Scientist: Which surface of the target, a winged helix-turn-helix transcriptional regulator from the Terrabacteria group, does this minibinder cover?

Colleague: A hydrophobic patch, edged with charged residues, where helices near the start of the chain meet its C-terminal stretch. The binder lays its second and third helices across it. All structures and effects on binding here are computed, not measured.

Scientist: The target sequence is: MNMKLQNNDEIRVQIFKALADETRLEIIRMLKHVDKEISCGEVGENINISKSTASYHFKILREAGLISTRKEAQTKYVQLRLDTFETYLSHFLDSL

The starting binder is: DAADLDLDELEGLSLSEYLSAFQAQIERQYSRLEAASSEEERNRIIAELFAEAVRFARRMQRRASSESDEDEVERFLRQIVRMMSDMLQ

Structure prediction before any mutation:
Amino acid sequence: MNMKLQNNDEIRVQIFKALADETRLEIIRMLKHVDKEISCGEVGENINISKSTASYHFKILREAGLISTRKEAQTKYVQLRLDTFETYLSHFLDSL
Amino acid sequence: DAADLDLDELEGLSLSEYLSAFQAQIERQYSRLEAASSEEERNRIIAELFAEAVRFARRMQRRASSESDEDEVERFLRQIVRMMSDMLQ
Repeated sequence: MNMKLQNNDEIRVQIFKALADETRLEIIRMLKHVDKEISCGEVGENINISKSTASYHFKILREAGLISTRKEAQTKYVQLRLDTFETYLSHFLDSL
Repeated sequence: DAADLDLDELEGLSLSEYLSAFQAQIERQYSRLEAASSEEERNRIIAELFAEAVRFARRMQRRASSESDEDEVERFLRQIVRMMSDMLQ
């Protein structure tokens, strides 16, 4: 038997911890609205945060499985991981 | 609306009183879920519970000033996640 209930509980706790910050919620709101990949530079500019602050928040969000990143040349892109939200926080993005 | 729980409206409460008030709010949402008559209504209530949990966690994290406070926030999150898991079975 898979311990899915216990595993899902732990995953949700980490997600709530990752979302327990106003700046990280602003990042999620922006990524939801653009509904596509956006450069990390554009995220930082839109939210008015430094590069180091943005990197800190991206790490937390990525480790919680809420965003994915990819690098193309010198640019890092980010986007929401909709599968994570659908699995663990169904309909939450619609409430944001 | 339960999705709009505003921690500023609970200003003046101790951390434990604050957690108790939020737990009571979650239990009221459970009552709504038990009374729900459609899957769409259930899904909406569940989304509101998630939004309430996130909003509460964010507000508590802003108040946390020590590792002890942060541990308490995590313990609360585990409690509400367990409650939600029981509902979702």

What happens with p.Ala53Ile/p.Glu74Leu/p.Arg82Gln, spanning helices 2 and 3?

Colleague: Predicted affinity decreases sharply, and the binder sits differently. Ile53 still meets target Phe16, but the salt bridges from Glu74 to target Lys17 and Arg82 to target Asp9 disappear. Leu74 lies against Asp9 instead, and Gln82 has no lasting partner. No single mutation can be blamed.

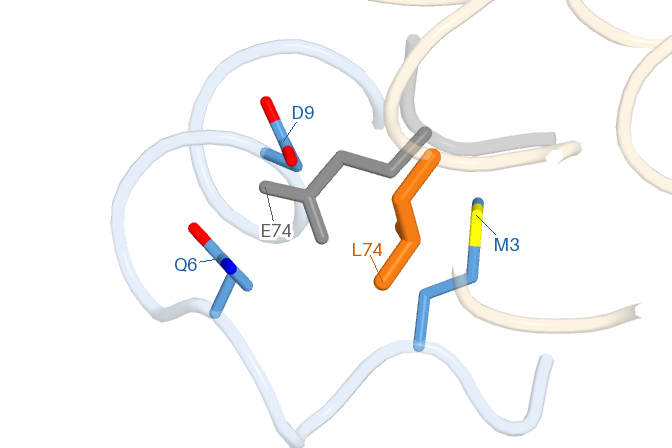
Position of p.Glu74Leu near target Met3, Gln6 and Asp9, with the old binder overlaid on the new pose; old side chains are gray, new ones orange and target residues blue. Throughout, dashed lines are the polar contacts of just the one model drawn; the text goes by what most predictions agree on, which may be fewer bonds.

Scientist: What about p.Leu77Ile, in helix 3?

Colleague: It is predicted to destabilize the complex severely. Leu77 rests on target Phe16, whereas the isoleucine variant cannot be placed reliably. The two are isomers, so shape may matter here, though the contacts don't show how.

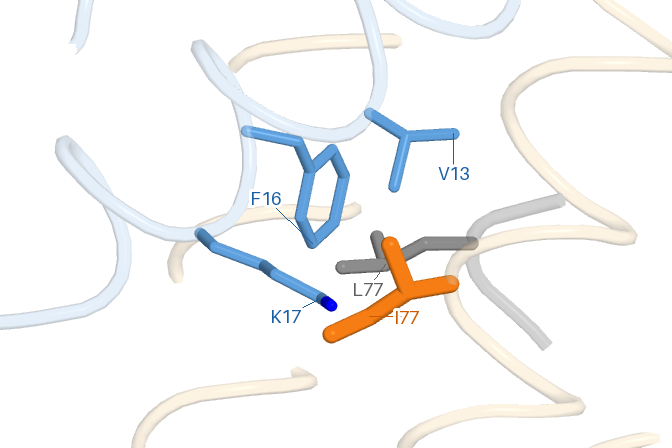
The p.Leu77Ile site with target Val13, Phe16 and Lys17.

Scientist: And p.Phe50Leu, in helix 2?

Colleague: That ranks far lower than the start. Phe50 lies against target Phe16, Leu89 and Phe92; with leucine, the binding mode becomes uncertain. A smaller side chain probably cannot fill the space among those hydrophobic groups.

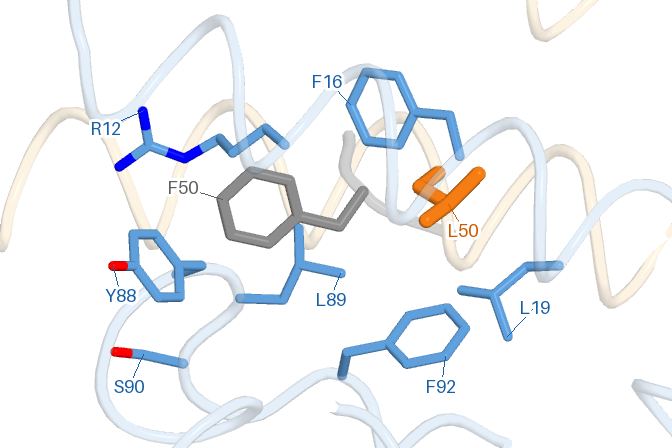
The p.Phe50Leu site with target Phe16, Leu89 and Phe92.

Scientist: How does p.Ala53Phe/p.Arg58Ser/p.Val81Tyr fare?

Colleague: It is predicted to diminish binding greatly, and no dependable arrangement emerges. Ala53 and Val81 both flank target Phe16, where added rings might crowd the interface. Serine also cannot reproduce the salt bridge from Arg58 to target Glu22. These effects can't be separated.

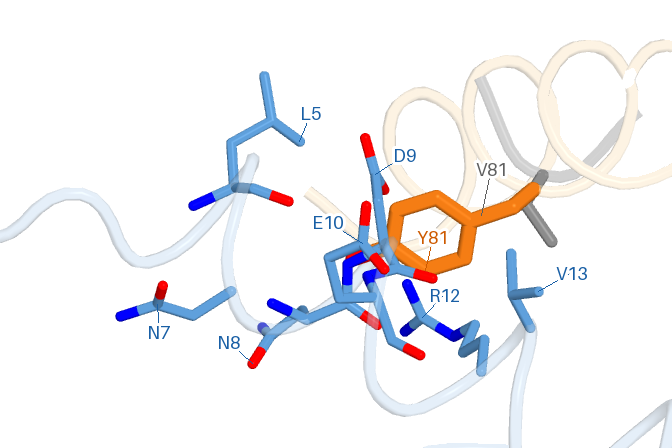
Position of p.Val81Tyr near target Asp9, Arg12 and Val13, with the variant overlaid on the earlier pose.

Scientist: What does p.Val54Met do, in helix 2?

Colleague: Predicted affinity drops steeply. Val54 nestles among target Phe16, Leu19, Leu25 and Phe92, while the methionine variant has no convincing placement. Both residues are hydrophobic, so I infer that the longer chain overfills a snug pocket.

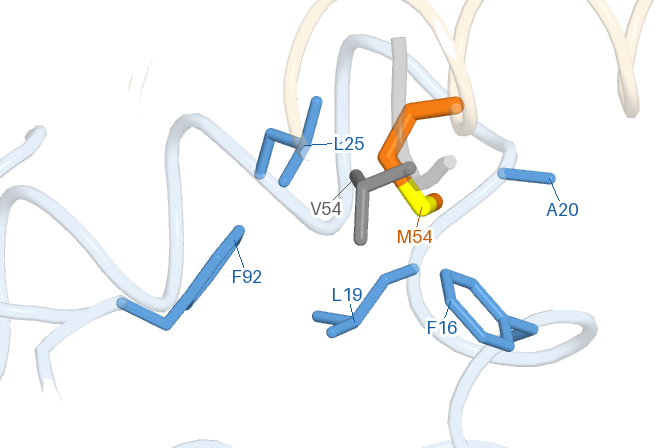
The p.Val54Met site with target Phe16, Leu19, Leu25 and Phe92.

Scientist: And p.Val81Ala, in helix 3?

Colleague: This variant ranks much lower, with its docking unresolved. Val81 covers target Val13 and Phe16 and leans against Asp9 and Arg12. Removing its methyl branches probably leaves a gap along that target helix.

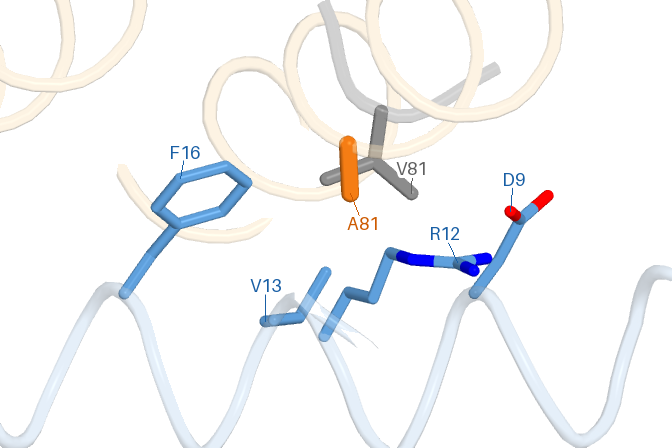
The p.Val81Ala site with target Asp9, Arg12, Val13 and Phe16.

Scientist: What comes of p.Phe50Met/p.Val54Trp/p.Arg58Lys, all in helix 2?

Colleague: The set is predicted to destabilize the complex badly, leaving no trustworthy geometry. Lysine keeps the charge that pairs with target Glu22, but position 50 loses its ring and position 54 becomes very bulky. Overfilling at 54 would fit the earlier methionine result, though it isn't isolated here.

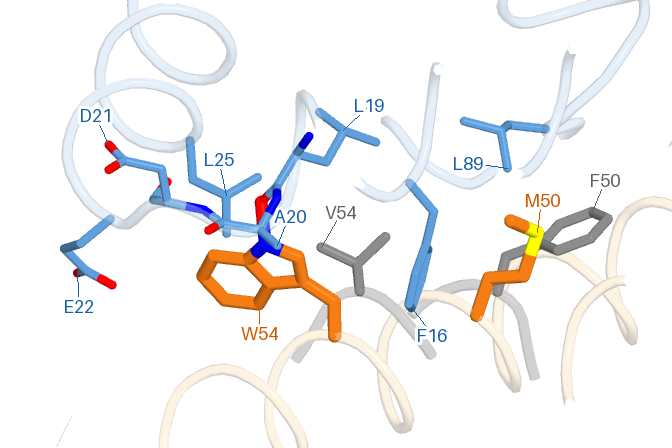
The p.Val54Trp/p.Phe50Met sites with target Phe16, Leu19, Leu25 and Leu89.

Scientist: How about p.Phe50Tyr?

Colleague: Predicted affinity increases, and this becomes the running best. Tyr50 stays against target Leu89 and Phe92 but leaves Phe16, which binder Met84 now touches. Binder Arg58 also no longer sits near the like charge of target Arg29. The hydroxyl has no evident hydrogen bond, so the gain may come from this repacking around a retained ring.

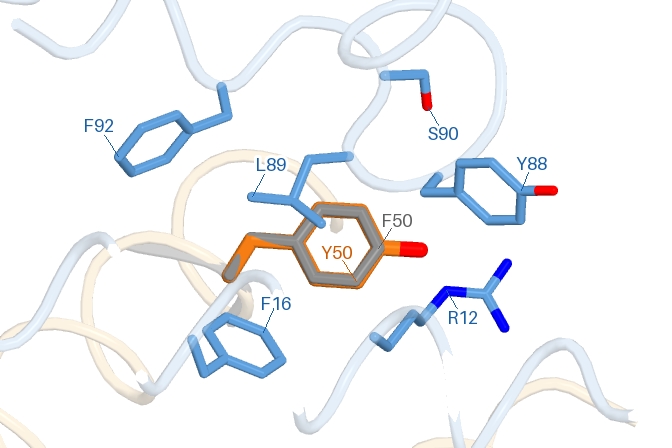
The p.Phe50Tyr site with target Phe16, Leu89, Ser90 and Phe92.

Scientist: With Tyr50 carried forward, what does p.Glu74Ala/p.Leu77Ile/p.Val81His do to helix 3?

Colleague: It ranks far below the running best, and its position on the target is unclear. Alanine cannot form the salt bridge to target Lys17, and histidine puts a polar ring where valine covered Val13 and Phe16. Ile77 was already unfavorable alone, but any of them could contribute.

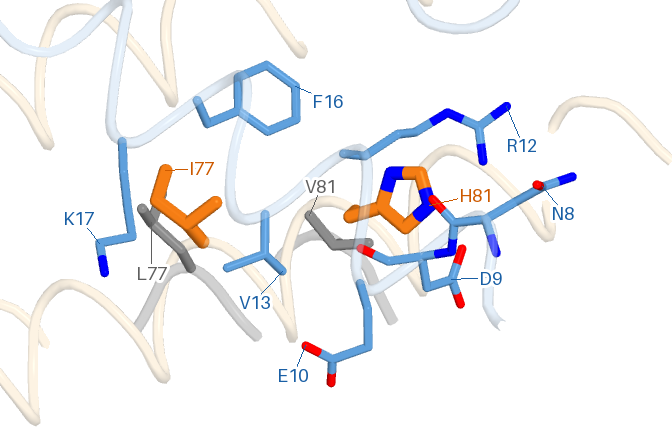
Positions of p.Val81His/p.Leu77Ile near target Val13, Phe16 and Lys17, with the variant overlaid on the earlier pose.

Scientist: And p.Ala47Gly/p.Tyr50Ala/p.Ser85Lys?

Colleague: Predicted affinity decreases markedly. Gly47 trades contact with target His91 for a backbone hydrogen bond to Ser95. Lys85 reaches target Leu5 and forms a salt bridge with Asp9, which serine only grazed. But Ala50 retains just Phe92, and binder Met84 leaves Phe16. The lost hydrophobic packing plausibly outweighs the new polar links.

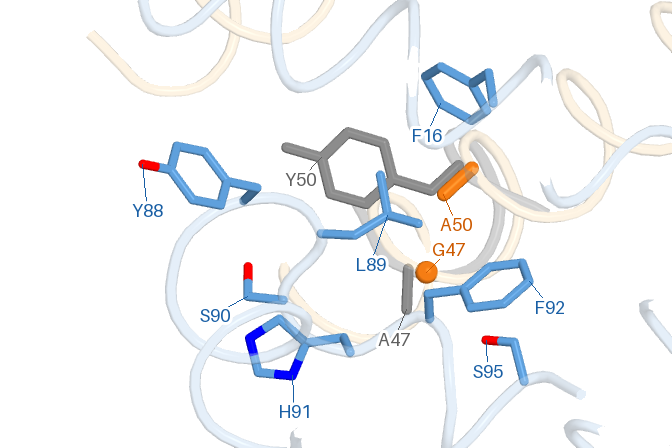
The p.Tyr50Ala/p.Ala47Gly sites with target Leu89, His91, Phe92 and Ser95.

Scientist: What about p.Ala47Gly/p.Ala53Gly/p.Met84Leu?

Colleague: That is predicted to boost binding, and all three mutations join the running best. Gly47 skims target Ser90, His91, Phe92 and Ser95, Gly53 only brushes Phe16, and Leu84 keeps methionine's contact with Phe16. Elsewhere on the binder, Ile46 gains target His91, Ile80 gains Phe16, and Glu48 makes a backbone hydrogen bond with Ser95. The glycines may let helix 2 settle closer, but the credit belongs to the set.

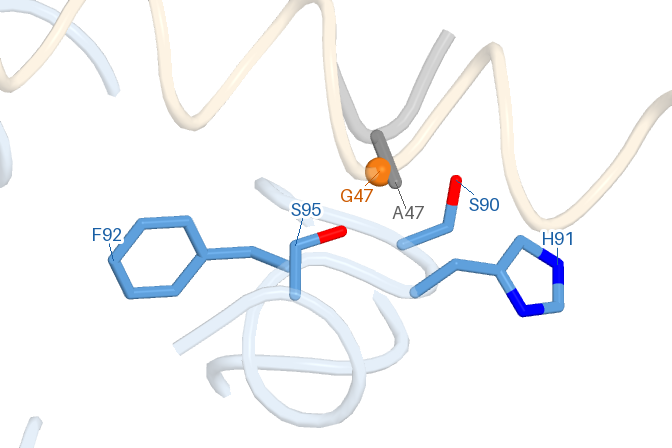
The p.Ala47Gly site with target Ser90, His91, Phe92 and Ser95.

Scientist: On that background, what does p.Arg58Met do?

Colleague: It ranks lower. Methionine still lies along target Ala20, Asp21, Glu22 and Leu25, and binder Arg62 takes over the salt bridge to Glu22. However, binder Gln61 loses target Ala20 and Ile80 loses Phe16, which may account for the decline.

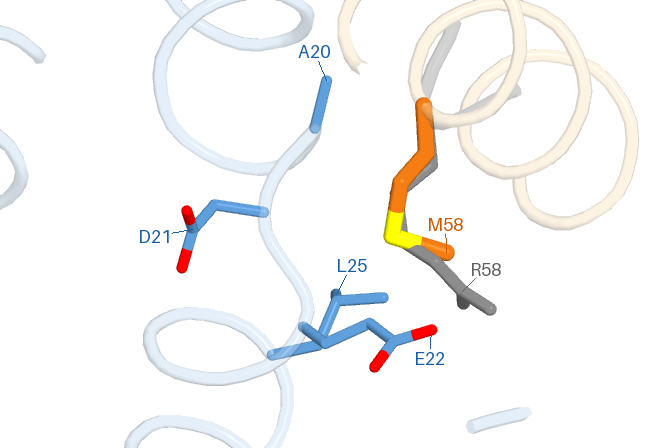
The p.Arg58Met site with target Ala20, Asp21, Glu22 and Leu25.

Scientist: And p.Arg58Val?

Colleague: Predicted affinity is essentially unchanged, so Arg58 stays. Valine reaches only target Ala20 and Glu22, and binder Arg62 again supplies the salt bridge. This time the Gln61 and Ile80 contacts survive. The charge at 58 therefore seems dispensable when a neighbor can substitute.

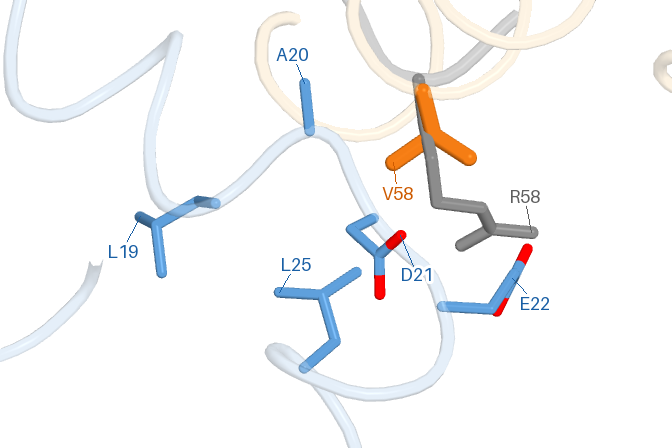
The p.Arg58Val site with target Ala20, Glu22 and Leu25.

Scientist: How does p.Tyr50His/p.Glu74Met/p.Arg78Tyr compare?

Colleague: It is predicted to diminish binding substantially. His50 keeps tyrosine's partners and hydrogen-bonds to the backbone of target Ser90, while binder Ser85 gains a hydrogen bond to Arg12. Met74 touches target Lys17, and Tyr78 touches Leu5 and Val13. Yet the salt bridges to Lys17 and Glu10 vanish, as does the Glu48 bond to Ser95. The new contacts apparently fail to compensate.

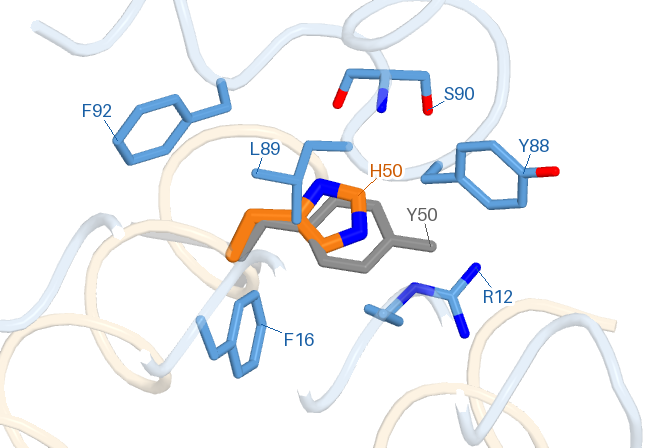
The p.Tyr50His site with target Leu89, Ser90 and Phe92.

Scientist: What of p.Met87Ala, near the end of helix 3?

Colleague: Predicted affinity decreases. Neither residue makes sustained contact with the target, so the interface doesn't explain it. Methionine might support the binder's own fold.

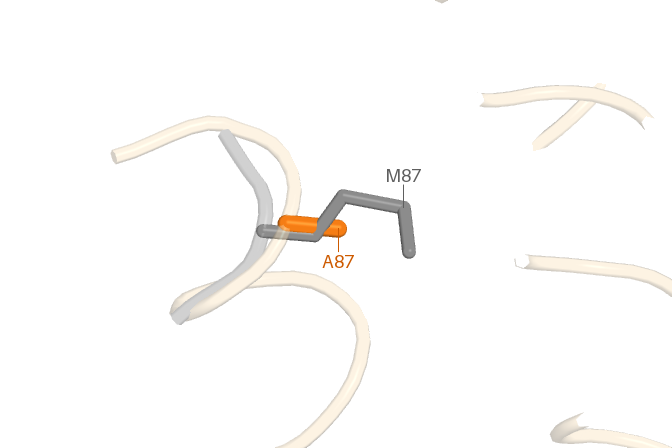
The p.Met87Ala site, with no target residue close enough to draw.

Scientist: And p.Tyr50Phe/p.Val54Gly/p.Ser85Thr?

Colleague: The variant ranks far lower and cannot be docked with any certainty. It reverses the tyrosine mutation, alters the serine that hydrogen-bonds to target Asp9, and empties the pocket Val54 filled. I suspect that cavity most, but the mutations come together.

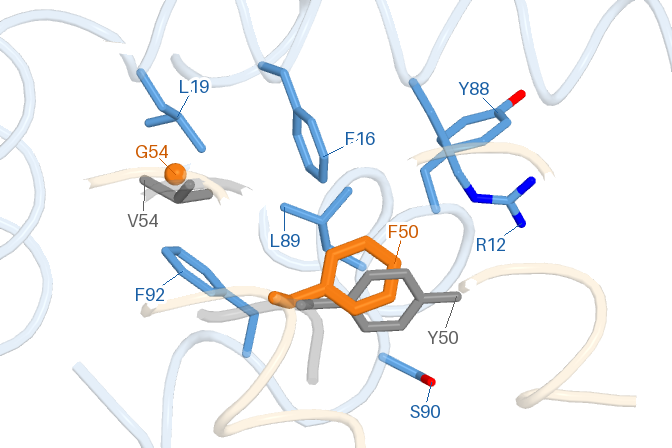
Positions of p.Tyr50Phe/p.Val54Gly near target Phe16, Leu19, Leu89 and Phe92, with the variant overlaid on the earlier pose.

Scientist: What happens with p.Gly53Trp?

Colleague: It is predicted to destabilize the complex strongly. Tryptophan presses against target Phe16, which glycine hardly reached. Binder Tyr50 also meets Phe16, and Ser85 hydrogen-bonds to Arg12. But Ile80 and Leu84 lose Phe16, and Leu77 loses Lys17. The large ring seems to push helix 3 out of position.

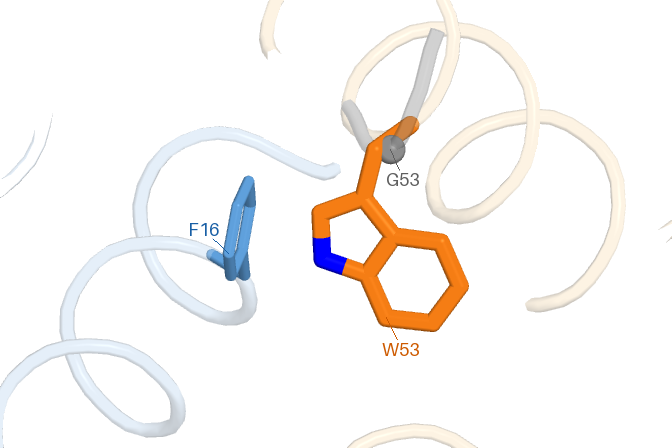
The p.Gly53Trp site with target Phe16.

Scientist: How about p.Ile46Thr, in helix 2?

Colleague: It ranks about level with the running best, which keeps Ile46. Threonine touches target His91 just as isoleucine does, suggesting that this edge position tolerates a smaller, more polar side chain.

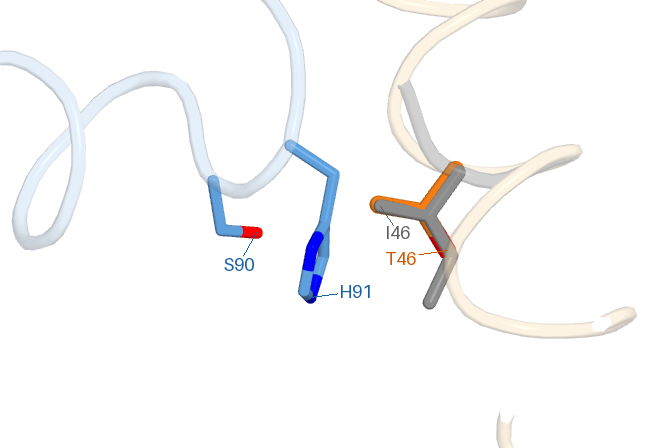
The p.Ile46Thr site with target Ser90 and His91.

Scientist: And p.Leu77Val?

Colleague: Predicted affinity holds steady, so Leu77 remains. Valine keeps target Phe16 and Lys17 and adds Val13, while binder Glu74 now also lies against Lys17. Valine branches at the same carbon as isoleucine, so branching alone cannot explain the earlier isoleucine result. Size or the changed background may matter.

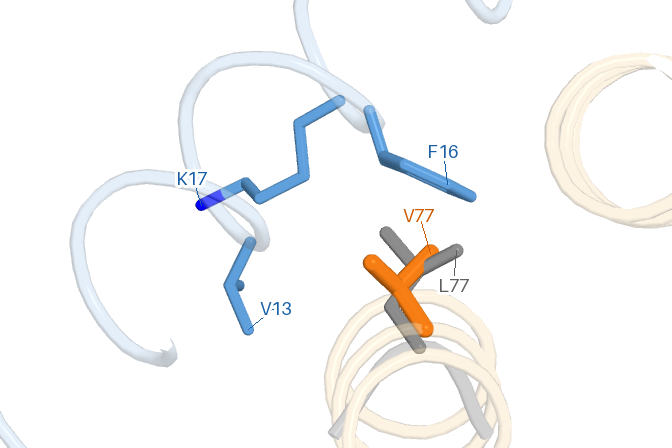
The p.Leu77Val site with target Val13, Phe16 and Lys17.

Scientist: Which design ranks highest overall?

Colleague: The one carrying p.Ala47Gly/p.Phe50Tyr/p.Ala53Gly/p.Met84Leu. It ranks far above the start, and its interface is predicted with confidence.

Its sequence is: DAADLDLDELEGLSLSEYLSAFQAQIERQYSRLEAASSEEERNRIIGELYAEGVRFARRMQRRASSESDEDEVERFLRQIVRMLSDMLQ

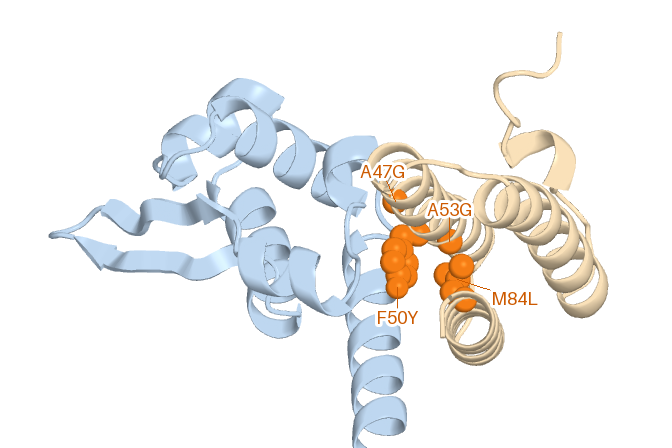
The final complex, with the target pale blue, the binder pale orange and the side chains that differ from the start as orange spheres.

Scientist: So what does this target want from a binder?

Colleague: The predictions favor a closely fitted hydrophobic surround for target Phe16, built from binder Val54, Leu77, Ile80, Val81 and Leu84. Valine suits 54 and 81, while 77 accepts leucine or valine. They favor tyrosine at 50, against target Leu89, Ser90 and Phe92, and little or no side chain at 47 and 53, though those glycines only pay off here as a set with Leu84.

Around the rim, they favor keeping binder Glu74 paired with target Lys17, Arg78 with Glu10 and Ser85 with Asp9, although none is tested alone. Target Glu22 can take its arginine partner from 58 or 62, and binder position 46 accepts isoleucine or threonine.

They argue against bulk at 53 or 54, smaller side chains at 50 or 81, isoleucine at 77, methionine at 58, and trimming Met87 to alanine.